# Shaping a minibinder against a DUF5666 domain-containing protein

Our target was a DUF5666 domain-containing protein from an Acidobacteriota bacterium. Here is its sequence, which may be just one domain: MSRSKMFSQVLRAASLAALLTSAYAQDAVHAVEGAVTQLDKKAKTIAVKTTDGTEDVFHYGEHTSVRDSRAAAQAAKMGVVDTYFAGKEGSQVVVRYMGKGADKTATLLEDFGKDTLKVGRGTVTHVDKESRTVAIKMDNGAEATYKLGAEGVVETGHGVVRANRYVVKEGDKVVVHYTEDEGGKLVRLFKKL

The site lay mostly on strands, bordered by loops and helical segments, and offered a mix of nonpolar, polar and charged side chains.

We began with this 63-residue helical minibinder: MKKRKLSKKDKKLAKELLEFLGVPKKYHEDFREMAESDDFPDNHAGLGDVVVDFIYELNIKAQ

A model of the two together, with the target as the first chain:
């Protein structure tokens, strides 16, 4: 076996490892909640001011989906950010995105309008795995129960996962963004602190 | 578990989404299997949700 053949096998192994590392290491999906402050159709950016007061800017394009999450059972529509968010400053959104810093790209924008998405902060006191609910004692002392359904996501720091697939632990300090109807409180974005 | 195949429109959208997100082609069949194994009542929202789970699983395996 020549040195050329051994070198070639090392290159293929390194190429495979680099490919797997590249596929995993660069592109987690993350989520953030905030209010729309600006749509820039020329730059193809949408700016969102988060609950903590930080302004995040997201690029969008033909692959960016929008879902009207005020209405039940709405399908997401791709490539409509320009028309959908025209005049929607102040609307609350949950943004799913990839990238960092100035190079963040929105993959999904969920629109909740101005008064359907609520927020709470507190500590998890009970987890019911069968009903997929979590009880949280809020910082104000109130306790409430939230449904971890498929419509919401949990930001883990390593990326988001659908809320119905995430295992929450008692004692976790959290921020929960939720909607509420006659059936109760439904998690839309759940963040561990 | 499997209830339905992705439509031609959904297969095209899934391919475009995976390419946009930089997912290597060798994982595209695994994505399709995951998407076809879930309850799929909400076409584009379902694909976007499956993509989130899929990317999370890929990143967990890399660690």
């Amino acid at each position: 076996m020549s040195r050329s053949k051994m070198f070639s096998q090392v290159l293929r192994a390194a190429s495979l490892a680099a490919l797997l590392t590249s596929a995993y290491a660069q592109d987690a999906v993350h989520a953030v909640e905030g209010a729309v402050t600006q749509l820039d159709k020329k730059a193809k950016t949408i700016a969102v001011k988060t609950t903590d007061g930080t302004e995040d800017v997201f690029h969008y394009g033909e692959h960016t989906s929008v879902r009207d999450s005020r209405a039940a059972a709405q399908a997401a529509k791709m490539g409509v950010v320009d028309t959908y968010f025209a005049g929607k400053e102040g609307s609350q959104v949950v943004v799913r995105y990839m990238g960092k810093g100035a190079d963040k790209t929105a993959t999904l924008l969920e629109d909740f309008g101005k008064d359907t998405l609520k927020v709470g902060r507190g500590t998890v006191t009970h987890v019911d795995k069968e009903s997929r609910t979590v009880a949280i004692k809020m910082d104000n002392g109130a306790e409430a129960t939230y449904k971890l359904g498929a419509e919401g996501v949990v930001e883990t720091g390593h990326g988001v996962v659908r809320a119905n697939r995430y295992v929450v632990k008692e004692g976790d300090k959290v921020v929960v963004h939720y909607t509420e109807d006659e059936g109760g409180k439904l998690v839309r974005l759940f963040k561990k602190l | 578990m499997k209830k339905r195949k992705l439509s031609k429109k959904d297969k095209k959208l899934a391919k475009e989404l995976l390419e946009f997100l930089g997912v290597p082609k060798k994982y595209h069949e695994d994505f399709r299997e995951m998407a076809e194994s879930d309850d799929f009542p909400d076409n584009h929202a379902g694909l976007g949700d499956v993509v989130v789970d899929f990317i999370y699983e890929l990143n967990i395996k890399a660690q």

All structures and outcomes here were computed, and none was checked by experiment. The starting design could not be placed reliably on the target. A script chose the substitutions, all in the binder, and each step was compared with the baseline, the best design up to that point.

## 1. E16L

E16L, in helix 1, diminished predicted affinity relative to the baseline. It traded a negative charge for a greasy side chain, but neither version had a dependable pose, so contacts could not explain the loss.

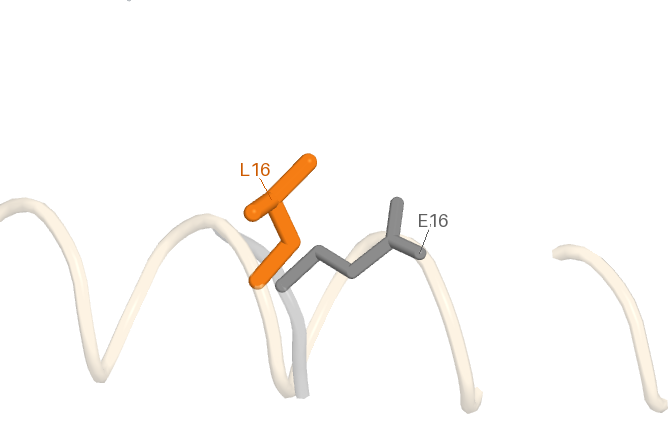
E16L, old binder laid onto the new pose, with the old side chain gray, the new one orange and no target residue (blue elsewhere) near enough to draw. Dashes in these pictures mark polar contacts in a single prediction; the discussion ignores those that don't recur across predictions.

## 2. D53W and L58M

D53W with L58M was flagged for lower predicted affinity. Helix 3 exchanged an acid for a bulky ring and a leucine for a more flexible chain. The placement remained uncertain, and neither substitution could be blamed alone.

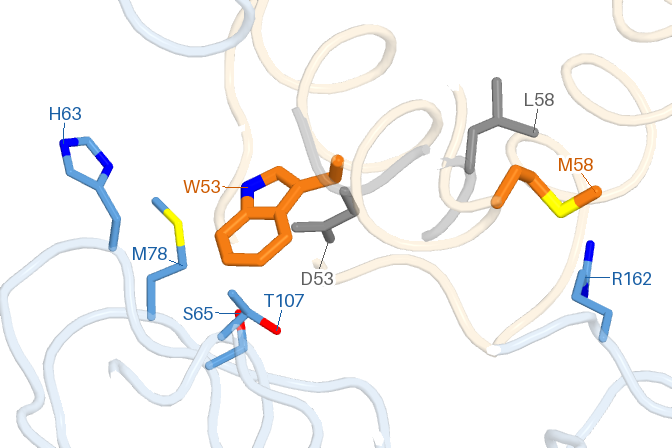
D53W and L58M, old binder laid onto the new pose, with target H63, S65, M78, T107 and R162.

## 3. A45K and K61E

In silico, A45K with K61E lowered affinity for the target. The pair added a positive charge early in helix 3 and reversed one near its end, with no trustworthy interface to show which mattered.

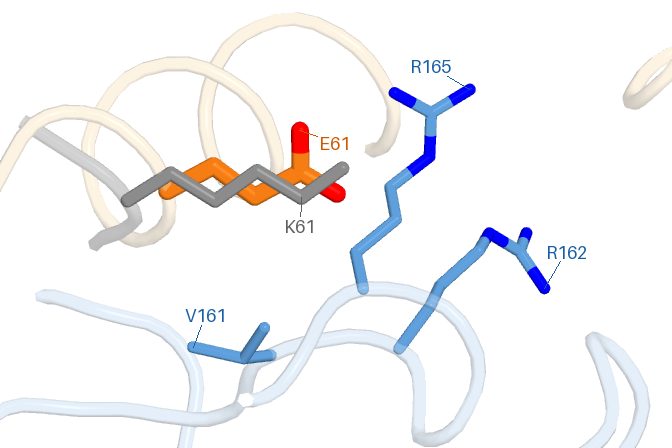
K61E, old binder laid onto the new pose, with target V161, R162 and R165.

## 4. P24M

P24M was a probable impairment to modelled binding. Removing a proline may have loosened this loop, though that was an inference from chemistry alone, since the binder still had no clear position.

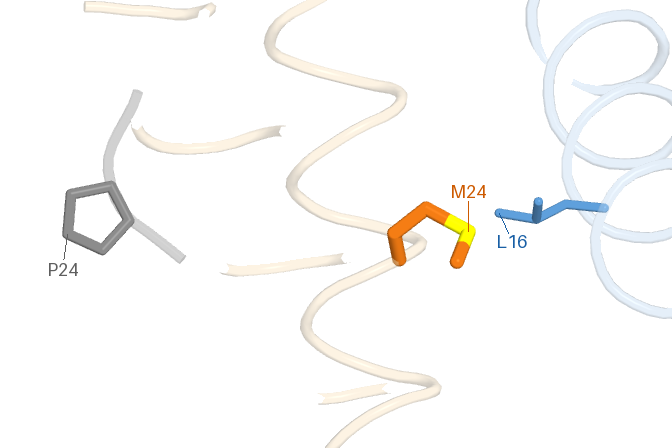
P24M, old binder laid onto the new pose, with target L16.

## 5. D42I and D53E

For the variant with D42I and D53E, the computed strength of binding shrank. A loop acid became hydrophobic and a helix 3 acid grew by one carbon. Without a reliable pose, the cause stayed open.

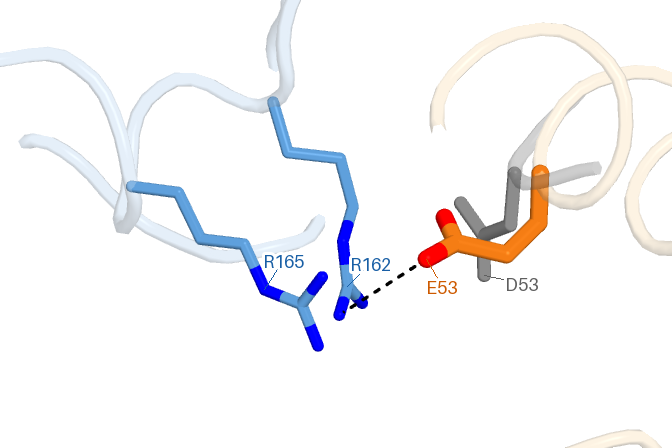
D53E, old binder laid onto the new pose, with target R162 and R165.

## 6. K26A

Predicted affinity for the K26A variant stayed about the same. This helix 2 lysine seemed to matter little while the binder remained unplaced, and the substitution was not kept.

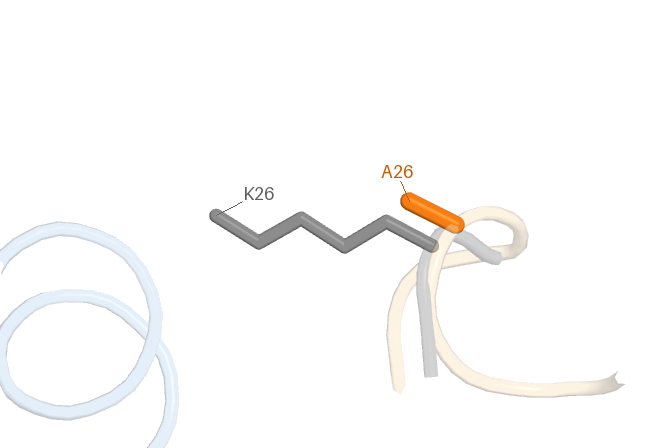
K26A, old binder laid onto the new pose, with no target residue close enough to draw.

## 7. D49A

D49A left predicted affinity below the baseline. It stripped a carboxylate from helix 3, but no partner for that charge could be identified with any confidence.

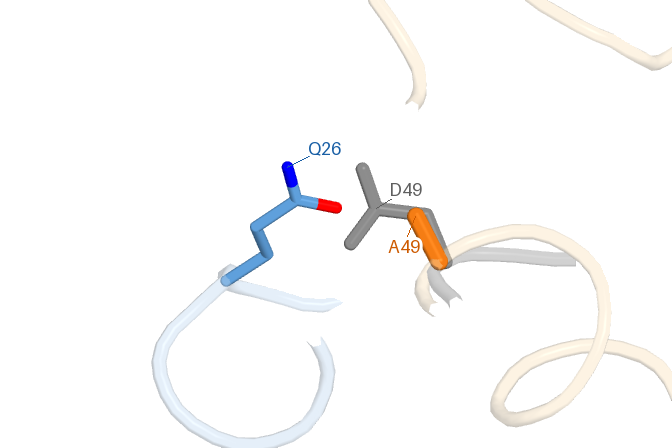
D49A, old binder laid onto the new pose, with target Q26.

## 8. L58F

For L58F, the affinity prediction pointed down. An aromatic ring at this helix 3 position brought no credible docking, and so no structural explanation. The starting design remained our baseline.

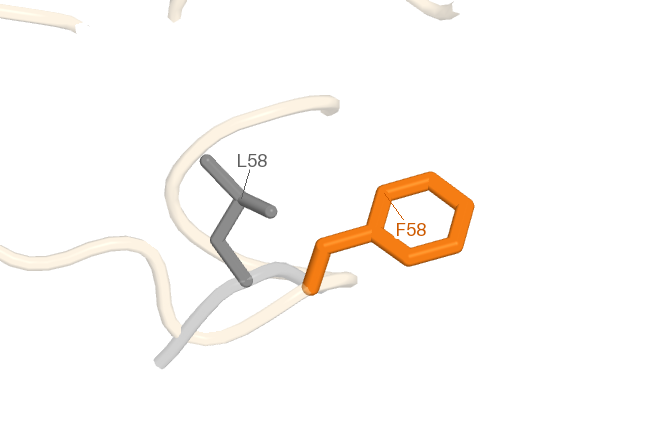
L58F, old binder laid onto the new pose, with no target residue in drawing range.

## 9. V23I

In silico, V23I raised affinity for the target, and it became the baseline. The binder now had an interpretable pose, in which this loop isoleucine just grazed target Y24. One extra carbon may have helped the loop settle, but so faint a contact hardly explained the gain.

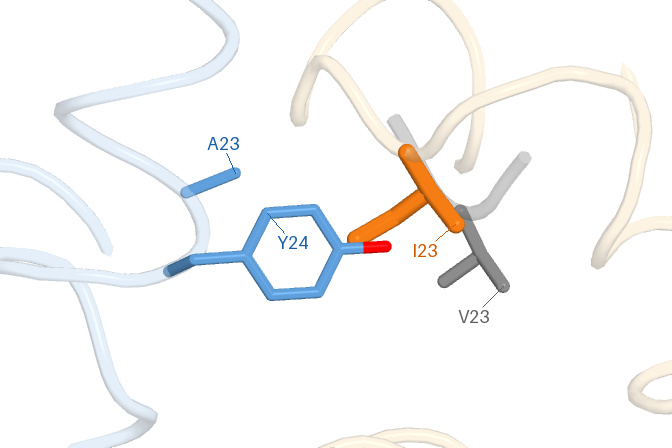
V23I with target A23 and Y24.

## 10. V52F

V52F came out as a probable setback for modelled binding. In helix 3, binder V52 had rested against target V160 and V161; with phenylalanine, the pose was no longer dependable. The ring was plausibly too large for a spot that suited a compact, branched side chain.

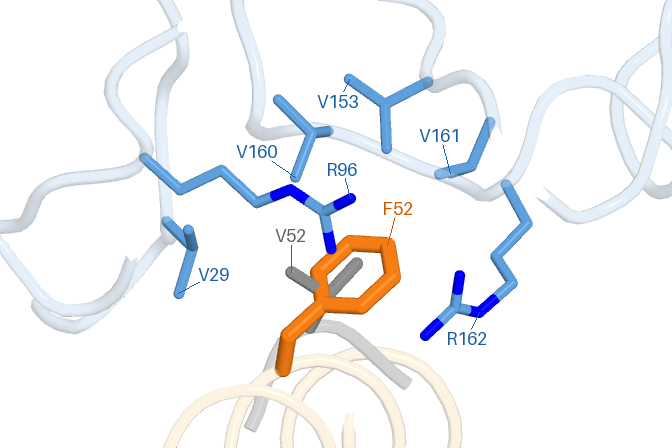
V52F with target V29, R96, V153, V160, V161 and R162.

## 11. N43T

For the N43T variant, the expected strength of binding held roughly steady. The loop asparagine had brushed target A73, Q74 and A75, whereas threonine made a backbone-to-backbone hydrogen bond with A75. That new bond brought no evident net benefit, and the baseline kept N43.

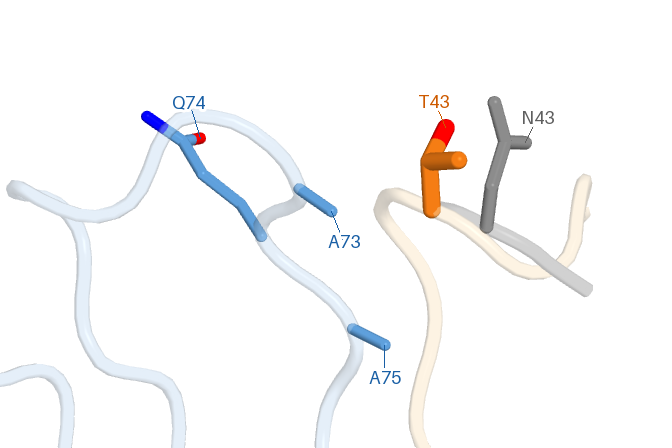
N43T with target A73, Q74 and A75.

## 12. L21M and H44P

With L21M and H44P together, predicted affinity went up sharply, and both were carried forward. In helix 1, binder L21 had leaned on target M98. Methionine kept that contact, added target T107, and hydrogen-bonded through its backbone to target Q26. At the start of helix 3, binder H44 had lain against target A73, while proline sat against target M78.

The whole pose shifted, too. Binder F20 gained packing with target T107, and binder D38 formed salt bridges with target R162 and R165. In exchange, binder L17 left target H63, binder F40 left target R162, and binder D39 lost its bridge to target R165.

Why might this have helped? Methionine can bend to fit a surface, and proline often suits the first turn of a helix while offering a nonpolar ring. They arrived together, though, so the credit belonged to the pair.

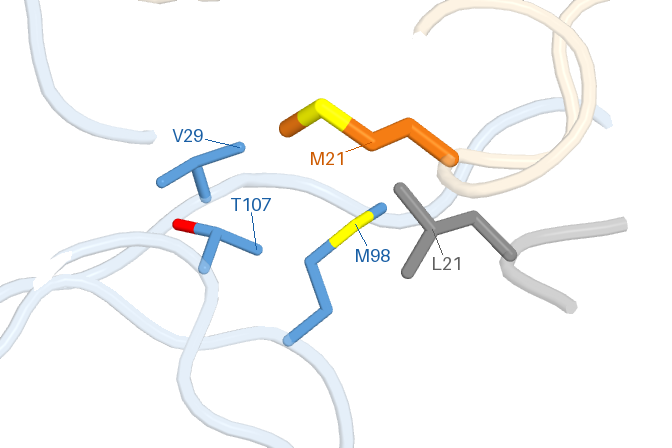
L21M with target V29, M98 and T107.

## 13. D38N and N59G

D38N with N59G greatly diminished predicted affinity. In the loop, binder D38's salt bridges with target R162 and R165 gave way to a hydrogen bond to R165. Binder N59 had skimmed target Q26, D27, A28 and H158, while glycine held no lasting contact.

The pose moved as well. Binder Y27 and L58 met target L20, and binder D30 met target L16, but binder P44, Y56 and I60 parted from target M78, Y166 and H158, respectively. The lost charge, a helix 3 weakened by glycine, or both could have been responsible.

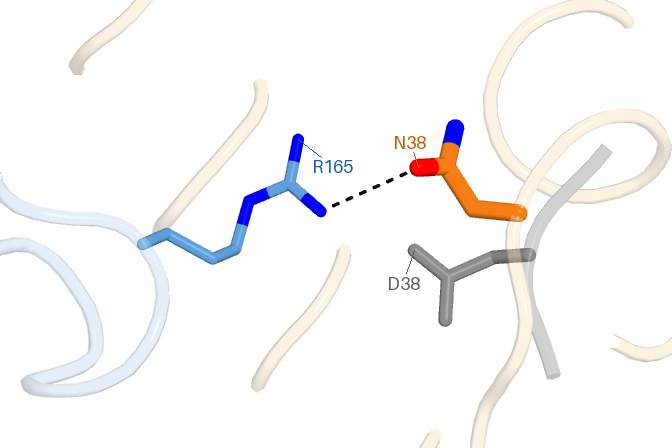
D38N, old binder laid onto the new pose, with target R165.

## 14. V52F

V52F, tried on the current baseline, was flagged for a steep fall in predicted affinity. Binder V52 had by now nestled against target V29 and V160, and phenylalanine again left the placement uncertain. Seeing this in both backgrounds strengthened the inference that space here was tight.

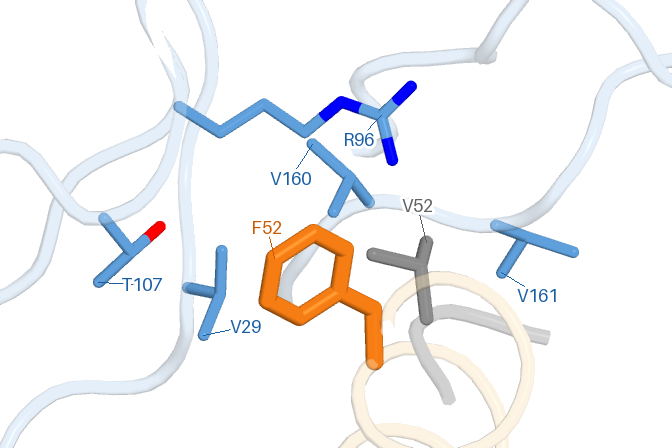
V52F with target V29, R96, T107, V160 and V161.

## 15. P41E

In silico, P41E raised affinity, and it joined the baseline. The loop proline had made no consistent contact, whereas glutamate formed a salt bridge with target R67, a likely source of the gain.

Elsewhere, binder Y27 gained packing with target Y24, and binder D53 with target R165. Binder D38 lost its bridge to that arginine, and binder I60 came away from target H158.

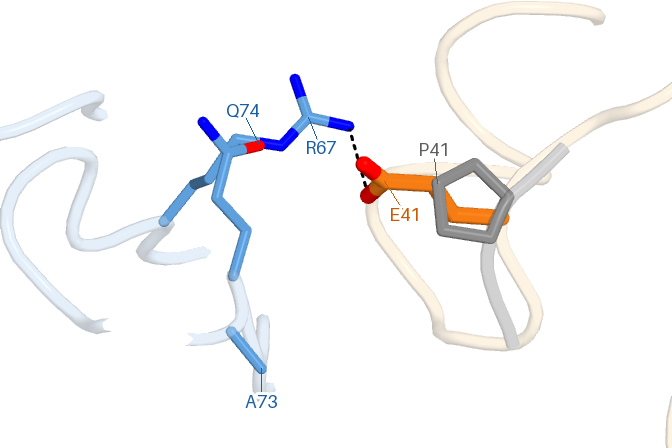
P41E with target R67, A73 and Q74.

## 16. M21P and Y56M

M21P with Y56M was a probable impairment, and a severe one in the prediction. Binder M21 had fitted against target M98 and T107, and binder Y56, in helix 3, against target T156, V160, V161 and Y166. The variant had no reliable pose. Proline may have distorted helix 1, and methionine may have been a poor substitute for a broad ring, but the effects could not be separated.

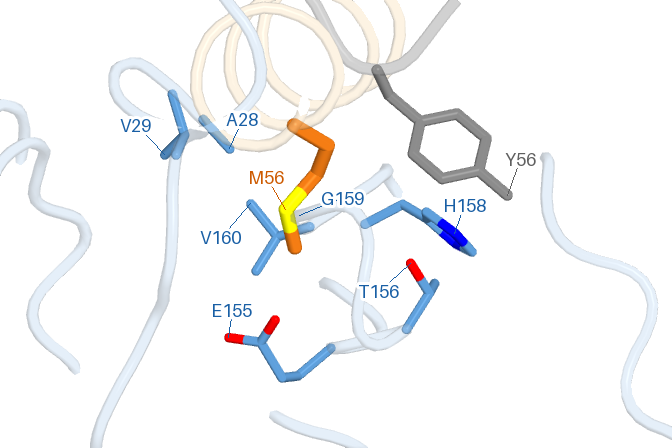
Y56M, variant laid onto the earlier design's pose, with target residues including V29, T156, H158 and V160.

## 17. P44T

For the P44T variant, the computed strength of binding shrank drastically. Proline had pressed against target M78, while threonine only brushed target R67, A73, Q74, A76 and E151. Binder L13 also lost M78, and the return of the bridge from binder D38 to target R165 did not compensate. This lone substitution suggested that proline helped organize the packing around M78.

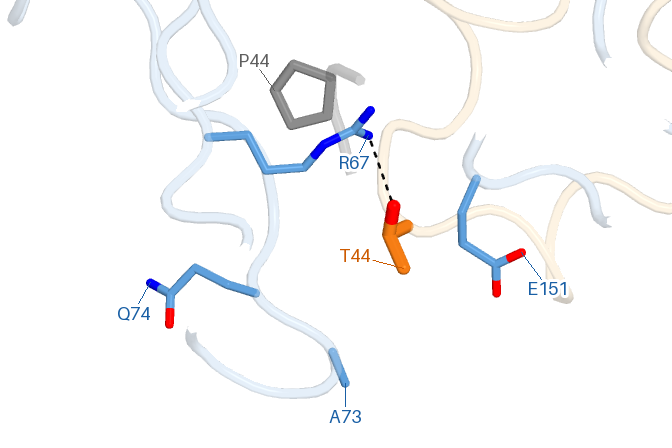
P44T, old binder laid onto the new pose, with target R67, A73, Q74 and E151.

## The final design and what the target favored

The best design came from step 15 and carried L21M, V23I, P41E and H44P. Its predicted binding was far better than at the start, with a confidently modelled interface.

Here is its sequence: MKKRKLSKKDKKLAKELLEFMGIPKKYHEDFREMAESDDFEDNPAGLGDVVVDFIYELNIKAQ

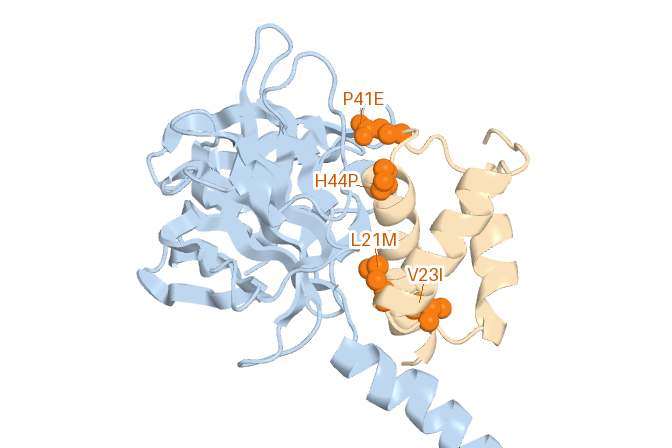
The whole final complex, target pale blue and binder pale orange, with side chains that differ from the start as orange spheres.

So what did the predictions favor? First came well-fitted nonpolar packing: proline at binder position 44, joining L13 against target M78, and a compact valine at 52 against target V29 and V160. Isoleucine was preferred to valine at 23, despite little contact. Binder M21 supplied a flexible chain against target M98 and T107, and binder Y56 a broad ring against target T156, V160, V161 and Y166, though both were tested only in pairs. Binder F20 and Y27 added aromatic packing but were never varied.

Second came acids facing the target's arginines. Binder E41 bridged to target R67, D49 to R67 and R96, D38 to R162, and D53 to R162 and R165. The cleanest evidence was for E41; positions 49 and 53 were changed only before a pose emerged, and 38 only in a pair.

The predictions argued against a bulky ring at binder position 52, threonine at 44 and alanine at 49. More tentatively, they disfavored neutralizing D38, replacing D53 or Y56, and putting proline at 21 or glycine at 59. They favored intact helices, snug hydrophobic side chains, and carboxylates within reach of the arginines.